The target was an HMA domain-containing protein from Bacteroidota.

Target sequence: MISIFKTNIQTGVELNKIAQHLNNLLSGATWSVDLTDSDKILRIDSSVDKIGDAVSLLTRYGFNCENLQNFYAPPVW

Starting minibinder sequence: SKVDEVVARGRKVAEREGIPENVFQAAVSVWKEEVAEERRKGQRLSDEVLAYGLWNRQKFLLNVAKKGISPKSPKERKKAKKMLRRLLRFPNQ

Modelled complex:
Amino acid sequence: MISIFKTNIQTGVELNKIAQHLNNLLSGATWSVDLTDSDKILRIDSSVDKIGDAVSLLTRYGFNCENLQNFYAPPVW
Amino acid sequence: SKVDEVVARGRKVAEREGIPENVFQAAVSVWKEEVAEERRKGQRLSDEVLAYGLWNRQKFLLNVAKKGISPKSPKERKKAKKMLRRLLRFPNQ
Repeated sequence: MISIFKTNIQTGVELNKIAQHLNNLLSGATWSVDLTDSDKILRIDSSVDKIGDAVSLLTRYGFNCENLQNFYAPPVW
Repeated sequence: SKVDEVVARGRKVAEREGIPENVFQAAVSVWKEEVAEERRKGQRLSDEVLAYGLWNRQKFLLNVAKKGISPKSPKERKKAKKMLRRLLRFPNQ
């Protein structure tokens, strides 16, 4: 499952404050933050649903976090 | 090619799931353009992400068509590309 979040993380400095916590939360998953996107997109690629945990983590550190989209695996043939 | 293999498998799934052909073709068109652009930027696109992209674009455009909007609409095509770009991007290593 790939989850897309709108955030208000503005800079690499702000991102660095939470990067270790994101790495710990998302162990076994990949994530990235696109600061060039106007919505400051957090992307999470995980086999486990991390939506609630990601929202809670960012909110805990004073950031906004809104799940915009989730992309699902295609049906198996 | 890898892209062609993903499209061929995706067509079989689309037929089974009842995706209209015009929706499938519109999704393939948007997806191919975005895949090519991301590859030009040096992004690696796994088979899984390629399949995710093609399937989820069909779901998006199917919902557009259910609202009575053409899946070929330039406005909806632009929205579909934006969403797919957010899906296909990987962190650089």

All structures and outcomes here were computed from models of the binding interface, not measured.

## Mutant 1: R16K, A51Q, F90R

Binder R16 hydrogen-bonded to the backbone of target V76 and lay against target W77, while A51 and F90 grazed target P74 and R43, respectively. Introducing these edits gave no real shift in predicted binding. K16 lost the hydrogen bond and R90 found no steady partner, suggesting that neither old contact was essential. The starting design was retained.

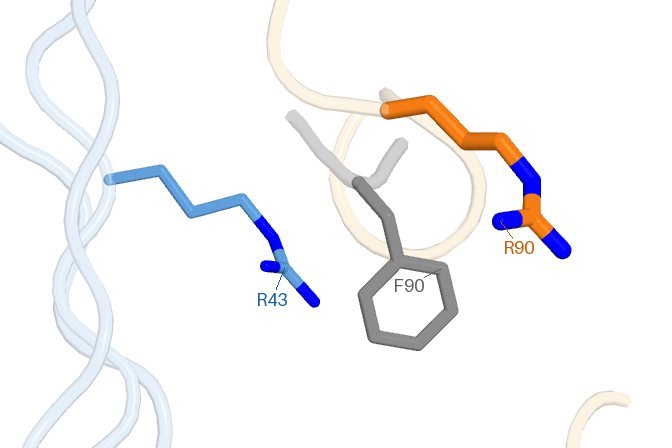
F90R beside target R43, with the old side chain gray, the new one orange and the target blue. Each close-up shows one of several predicted models, with close polar atoms joined by dashes; a bond that most other predictions lack is treated as absent in the text.

## Mutant 2: E48R, Q58M, F90P

Binder E48 and Q58 had no steady partners, and F90 only brushed target R43. When assessed, this mutant was predicted to bind far more strongly than the start, and it became the best design so far. R48 formed a salt bridge with target D45, while M58, V6 and A51 gathered around target W77. Charge pairing and nonpolar cover for the tryptophan probably helped, though no edit was tested alone.

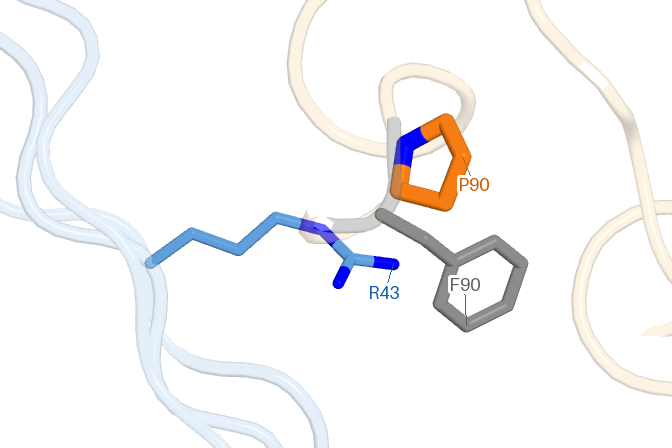
F90P beside target R43.

## Mutant 3: V6D, G10A

Binder V6 held target W77 through packing and a backbone hydrogen bond, and G10 just reached it. The pair was predicted to be highly detrimental to binding. A10 met the tryptophan, but D6 nearly lost it, plausibly because a carboxylate makes poor cover for an aromatic ring.

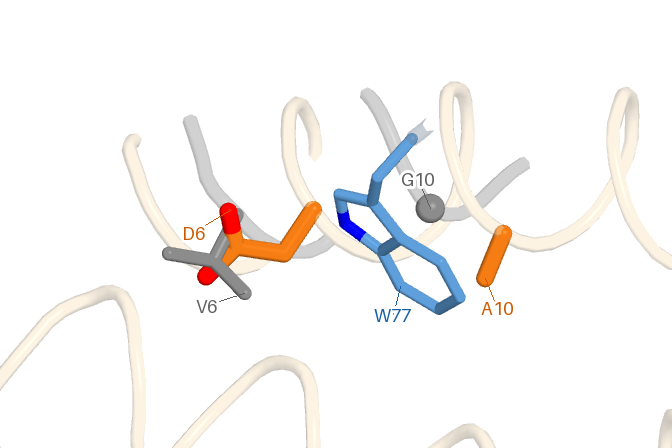
V6D and G10A beside target W77.

## Mutant 4: V49W, N56Y

Binder V49 grazed target R43, while N56 lay against target F71 and hydrogen-bonded to the backbone of target Y72. These edits brought a large decline in predicted binding. Y56 lost that bond, W49 found no steady partner, and binder Y52 lost contacts with target M1 and I2. The two bulky rings may together have shifted helix 3.

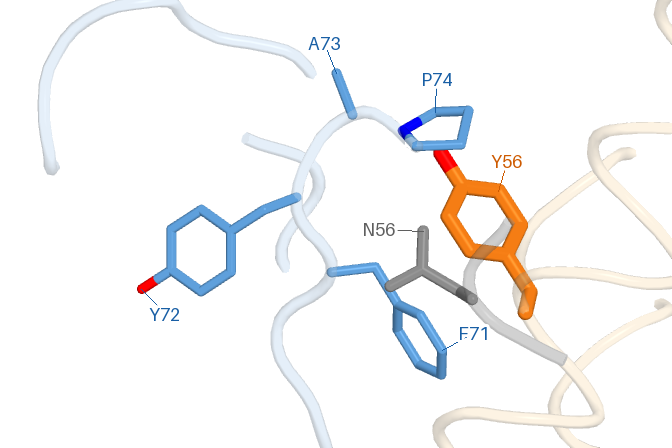
N56Y with target F71, Y72, A73 and P74.

## Mutant 5: G10L, R89P

Binder G10 skimmed target W77, and R89 formed a salt bridge with target D34. This mutant was predicted to bind less strongly than the best design so far. P89 exchanged the bridge for contact with target R43. L10 reached target W77 as binder V6 and L54 lost it, so leucine may have crowded them out.

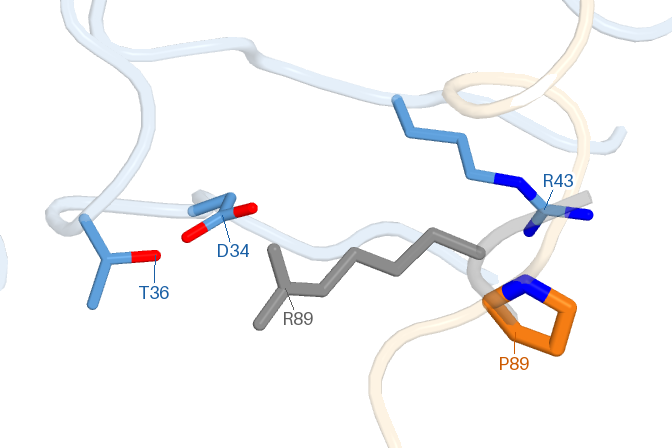
R89P with target D34, T36 and R43.

## Mutant 6: V13A, A51L, K82F

Binder V13 touched target P75 and W77, A51 touched the same tryptophan, and K82 grazed target S38 and D39. The combination was expected to harm binding greatly. A13 no longer reached the proline and F82 had no steady partner. L51 kept the tryptophan, but binder V6 lost it, hinting at disturbed packing there.

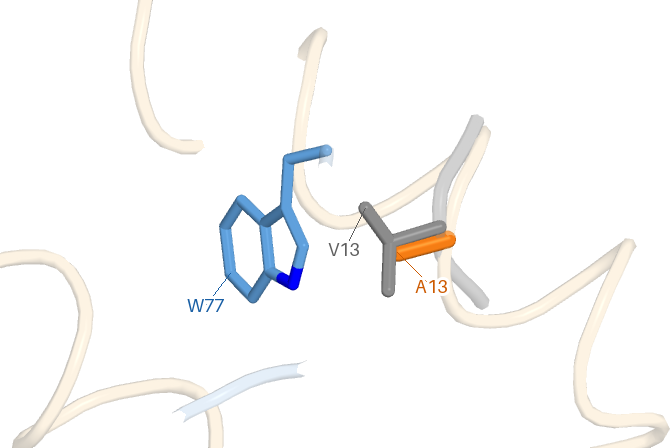
V13A beside target W77, with the old binder laid onto the new pose.

## Mutant 7: E17V, A51H, P91F

Binder E17, A51 and P91 rested against target P75, W77 and S32, respectively. Introducing the edits left predicted binding about the same. F91 spread across target I2, T30, W31, R43 and D45, H51 kept its partner, and V17 loosened its contact. Gains and losses may have cancelled, and the edits were not kept.

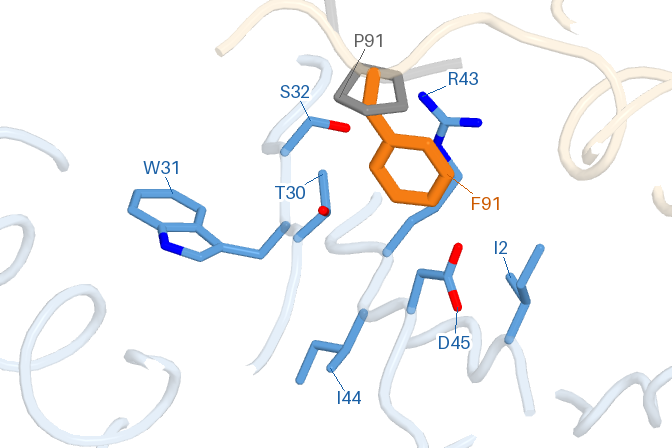
P91F with target I2, T30, W31, S32, R43, I44 and D45.

## Mutant 8: V6Y, L87W

Binder V6 held target W77, while L87 sat against target I2 and F71 and made a backbone hydrogen bond to target R43. As modelled, the mutant bound far less strongly than the best design so far. Both new residues kept those contacts, but binder Y52 lost its bond to target A73 and binder M83 left target I4. The added bulk may have displaced neighbours.

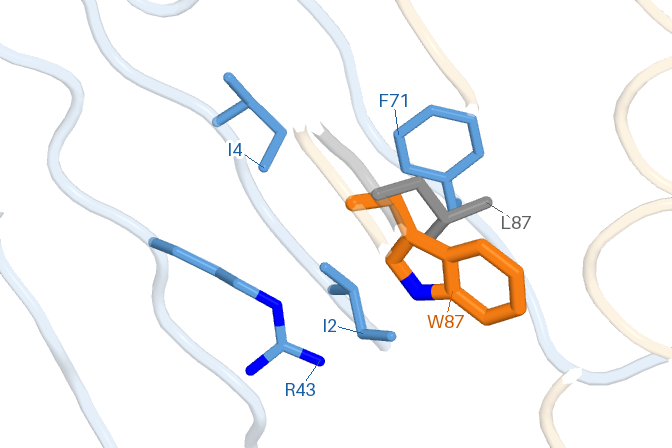
L87W with target I2, I4, R43 and F71.

## Mutant 9: R39I, P91D

Binder R39, in helix 2, had no steady target contact, and loop residue P91 touched target S32. The pair was predicted to benefit binding and was carried forward with the edits of mutant 2. Neither new residue held the target, but binder P90 gained a backbone hydrogen bond to target S32, and binder N92 met target D34. The gain may have come indirectly, from a repositioned loop.

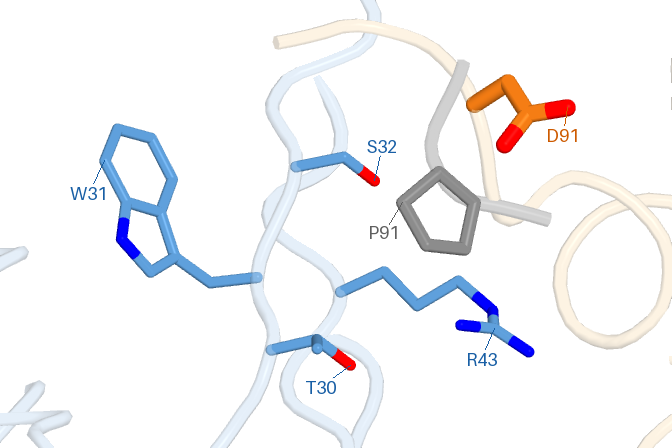
P91D with target T30, W31, S32 and R43.

## Mutant 10: R9Y, Y52W, R89N

Binder R9 touched target W77, R89 paired with target D34, and Y52 hydrogen-bonded to the target backbone at M1 and A73. These edits produced a steep decline in predicted binding. W52 packed broadly but made neither bond, N89 lost the salt bridge, and Y9 left the target tryptophan. Packing apparently could not replace the polar contacts.

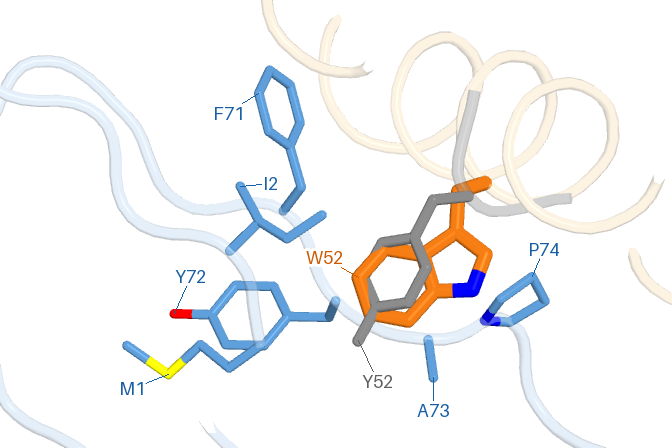
Y52W with target M1, I2 and F71 to P74.

## Mutant 11: G10L, Q93M

Binder G10 brushed target W77, and Q93 rested on target W31. This mutant was computed to bind far more weakly than the best design so far. M93 had no steady partner. L10 reached target P74 and W77, and binder V6 and L54 again lost the tryptophan, strengthening the suspicion of crowding.

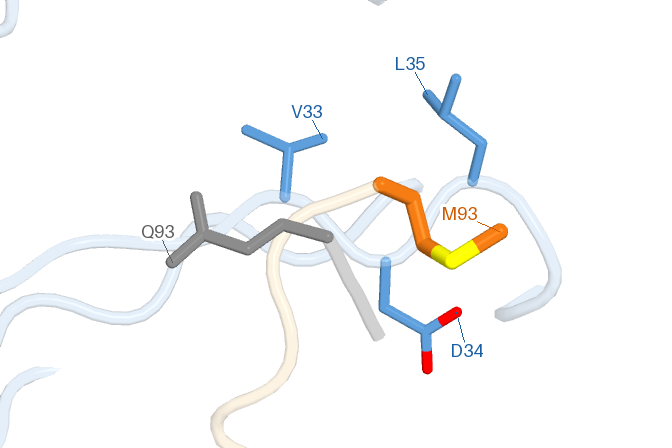
Q93M near target V33, D34 and L35, with the old binder laid onto the new pose.

## Mutant 12: A51E, Y52V

Binder A51 touched target W77, while Y52, besides its two hydrogen bonds, covered target I2 and F71 to P74. The pair was predicted to be very damaging to binding. V52 made only glancing contacts, probably being too short, and E51 put a potentially unfavorable charge beside the tryptophan.

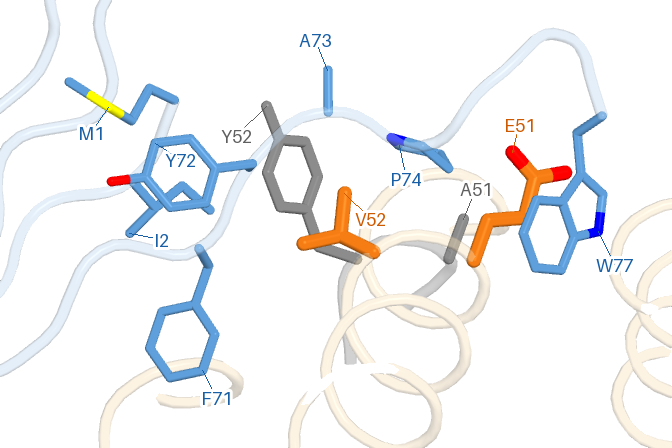
Y52V and A51E with target M1, I2, F71 to P74 and W77.

## Mutant 13: V13L, N56M

Binder V13 touched target W77, and N56 engaged target F71 and Y72. Introducing both edits caused a large drop in predicted binding. L13 added target P75, but M56 lost the bond to target Y72, and binder L54 and W55 left the tryptophan. Looser enclosure of that ring may have contributed.

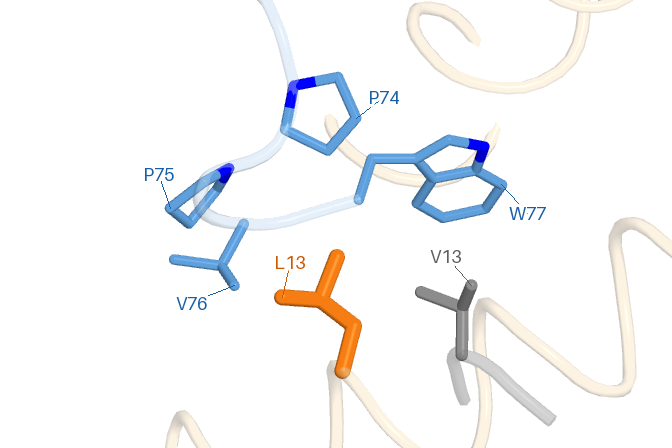
V13L with target P74 to W77.

## Mutant 14: V13Y, M58I

Binder V13 and M58 both lay against target W77. The mutant was predicted to bind about as strongly as the best design so far, which stayed in place. Both replacements kept the tryptophan, though binder V6 lost it. Y13 also reached target P75, perhaps compensating.

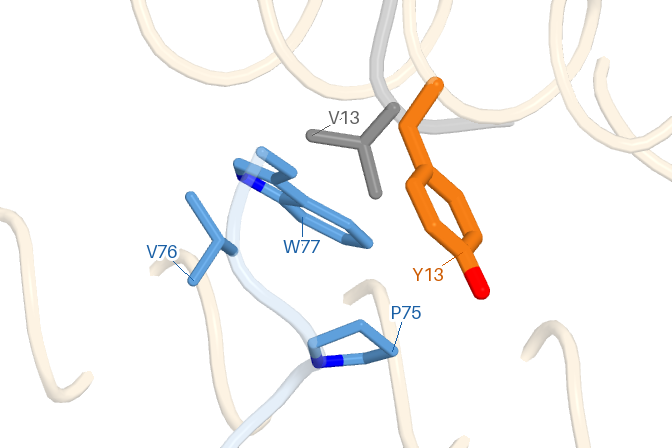
V13Y with target P75, V76 and W77.

## Mutant 15: R48E, A51V

Binder R48 paired with target D45, and A51 touched target W77. These edits were expected to be strongly detrimental to binding. V51 added target P74, but E48 lost its salt bridge, as did binder R89 with target D34. Restoring a negative charge near an aspartate was a likely cause, consistent with mutant 2.

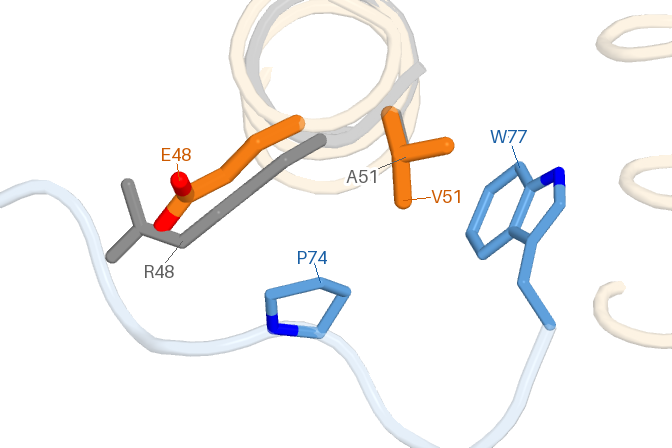
A51V and R48E with target P74 and W77, the old binder laid onto the new pose.

## Mutant 16: R16P, N56Y

Binder R16 and N56 hydrogen-bonded to the target backbone at V76 and Y72, respectively. The edits gave no appreciable shift in predicted binding and were not kept. Both bonds vanished, while Y56 stayed against target F71 and binder M83 gained target L68. Losing the N56 bond therefore seemed insufficient to explain mutants 4 and 13.

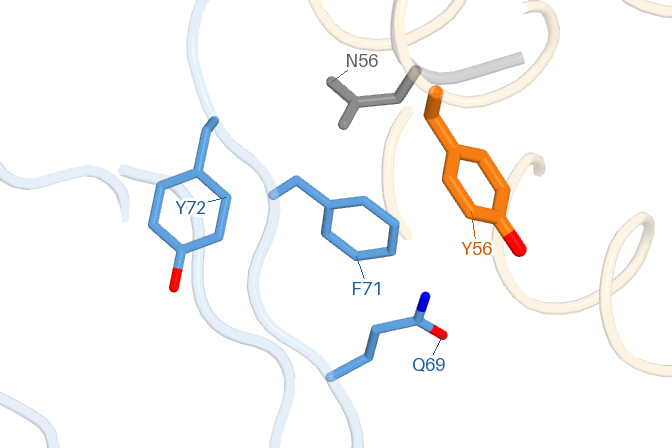
N56Y with target Q69, F71 and Y72.

## Mutant 17: R86Y, P90F

Binder R86 formed salt bridges with target D37 and D39, and the P90 backbone bonded to target S32. This mutant was modelled as binding far less strongly than the best design so far. Y86 replaced the bridges with hydrogen bonds, and F90 traded the backbone bond for packing against target I2, R43 and D45. Binder R89 also lost target D34, so weaker charge pairing probably contributed.

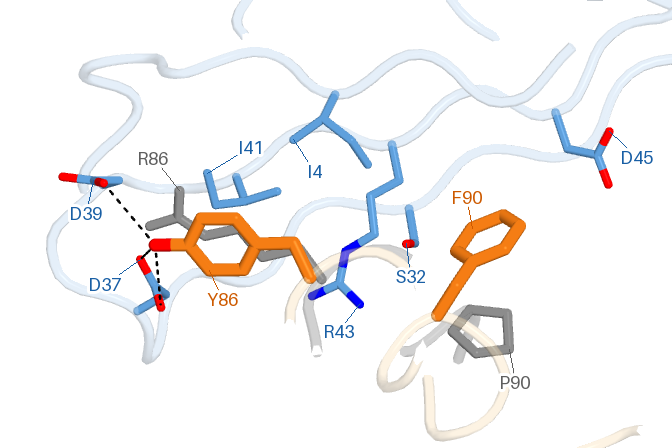
R86Y and P90F with target I4, S32, D37, D39, I41, R43 and D45.

## What the predictions favored

The overall best was mutant 9, carrying R39I, E48R, Q58M, F90P and P91D. It was predicted to bind far better than the start, with a confidently modelled interface.

Final sequence: SKVDEVVARGRKVAEREGIPENVFQAAVSVWKEEVAEEIRKGQRLSDRVLAYGLWNRMKFLLNVAKKGISPKSPKERKKAKKMLRRLLRPDNQ

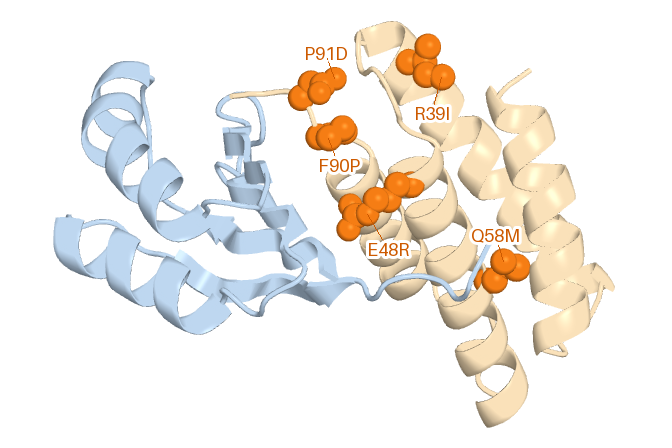
The final complex, with the target pale blue, the binder pale orange and side chains changed from the start as orange spheres.

Because edits came in groups, preferences at single positions remained inferences. The predictions favored a largely nonpolar cradle for target W77, built from binder V6, V13, A51, L54, W55 and M58, with glycine leaving room at position 10. They favored tyrosine at binder position 52, combining broad packing with hydrogen bonds to the target backbone, and aliphatic M83 and L87 over target I2, I4 and F71. Arginines at binder positions 48, 86 and 89 matched the target's aspartates: D45, the D37 and D39 pair, and D34, respectively.

Designs fared worse when they removed those arginines, replaced binder Y52, put acidic side chains against target W77, or added bulk at binder positions 6, 10 and 87. The hydrogen bonds from binder R16 and N56 appeared more dispensable, and extra contact alone did not ensure stronger predicted binding.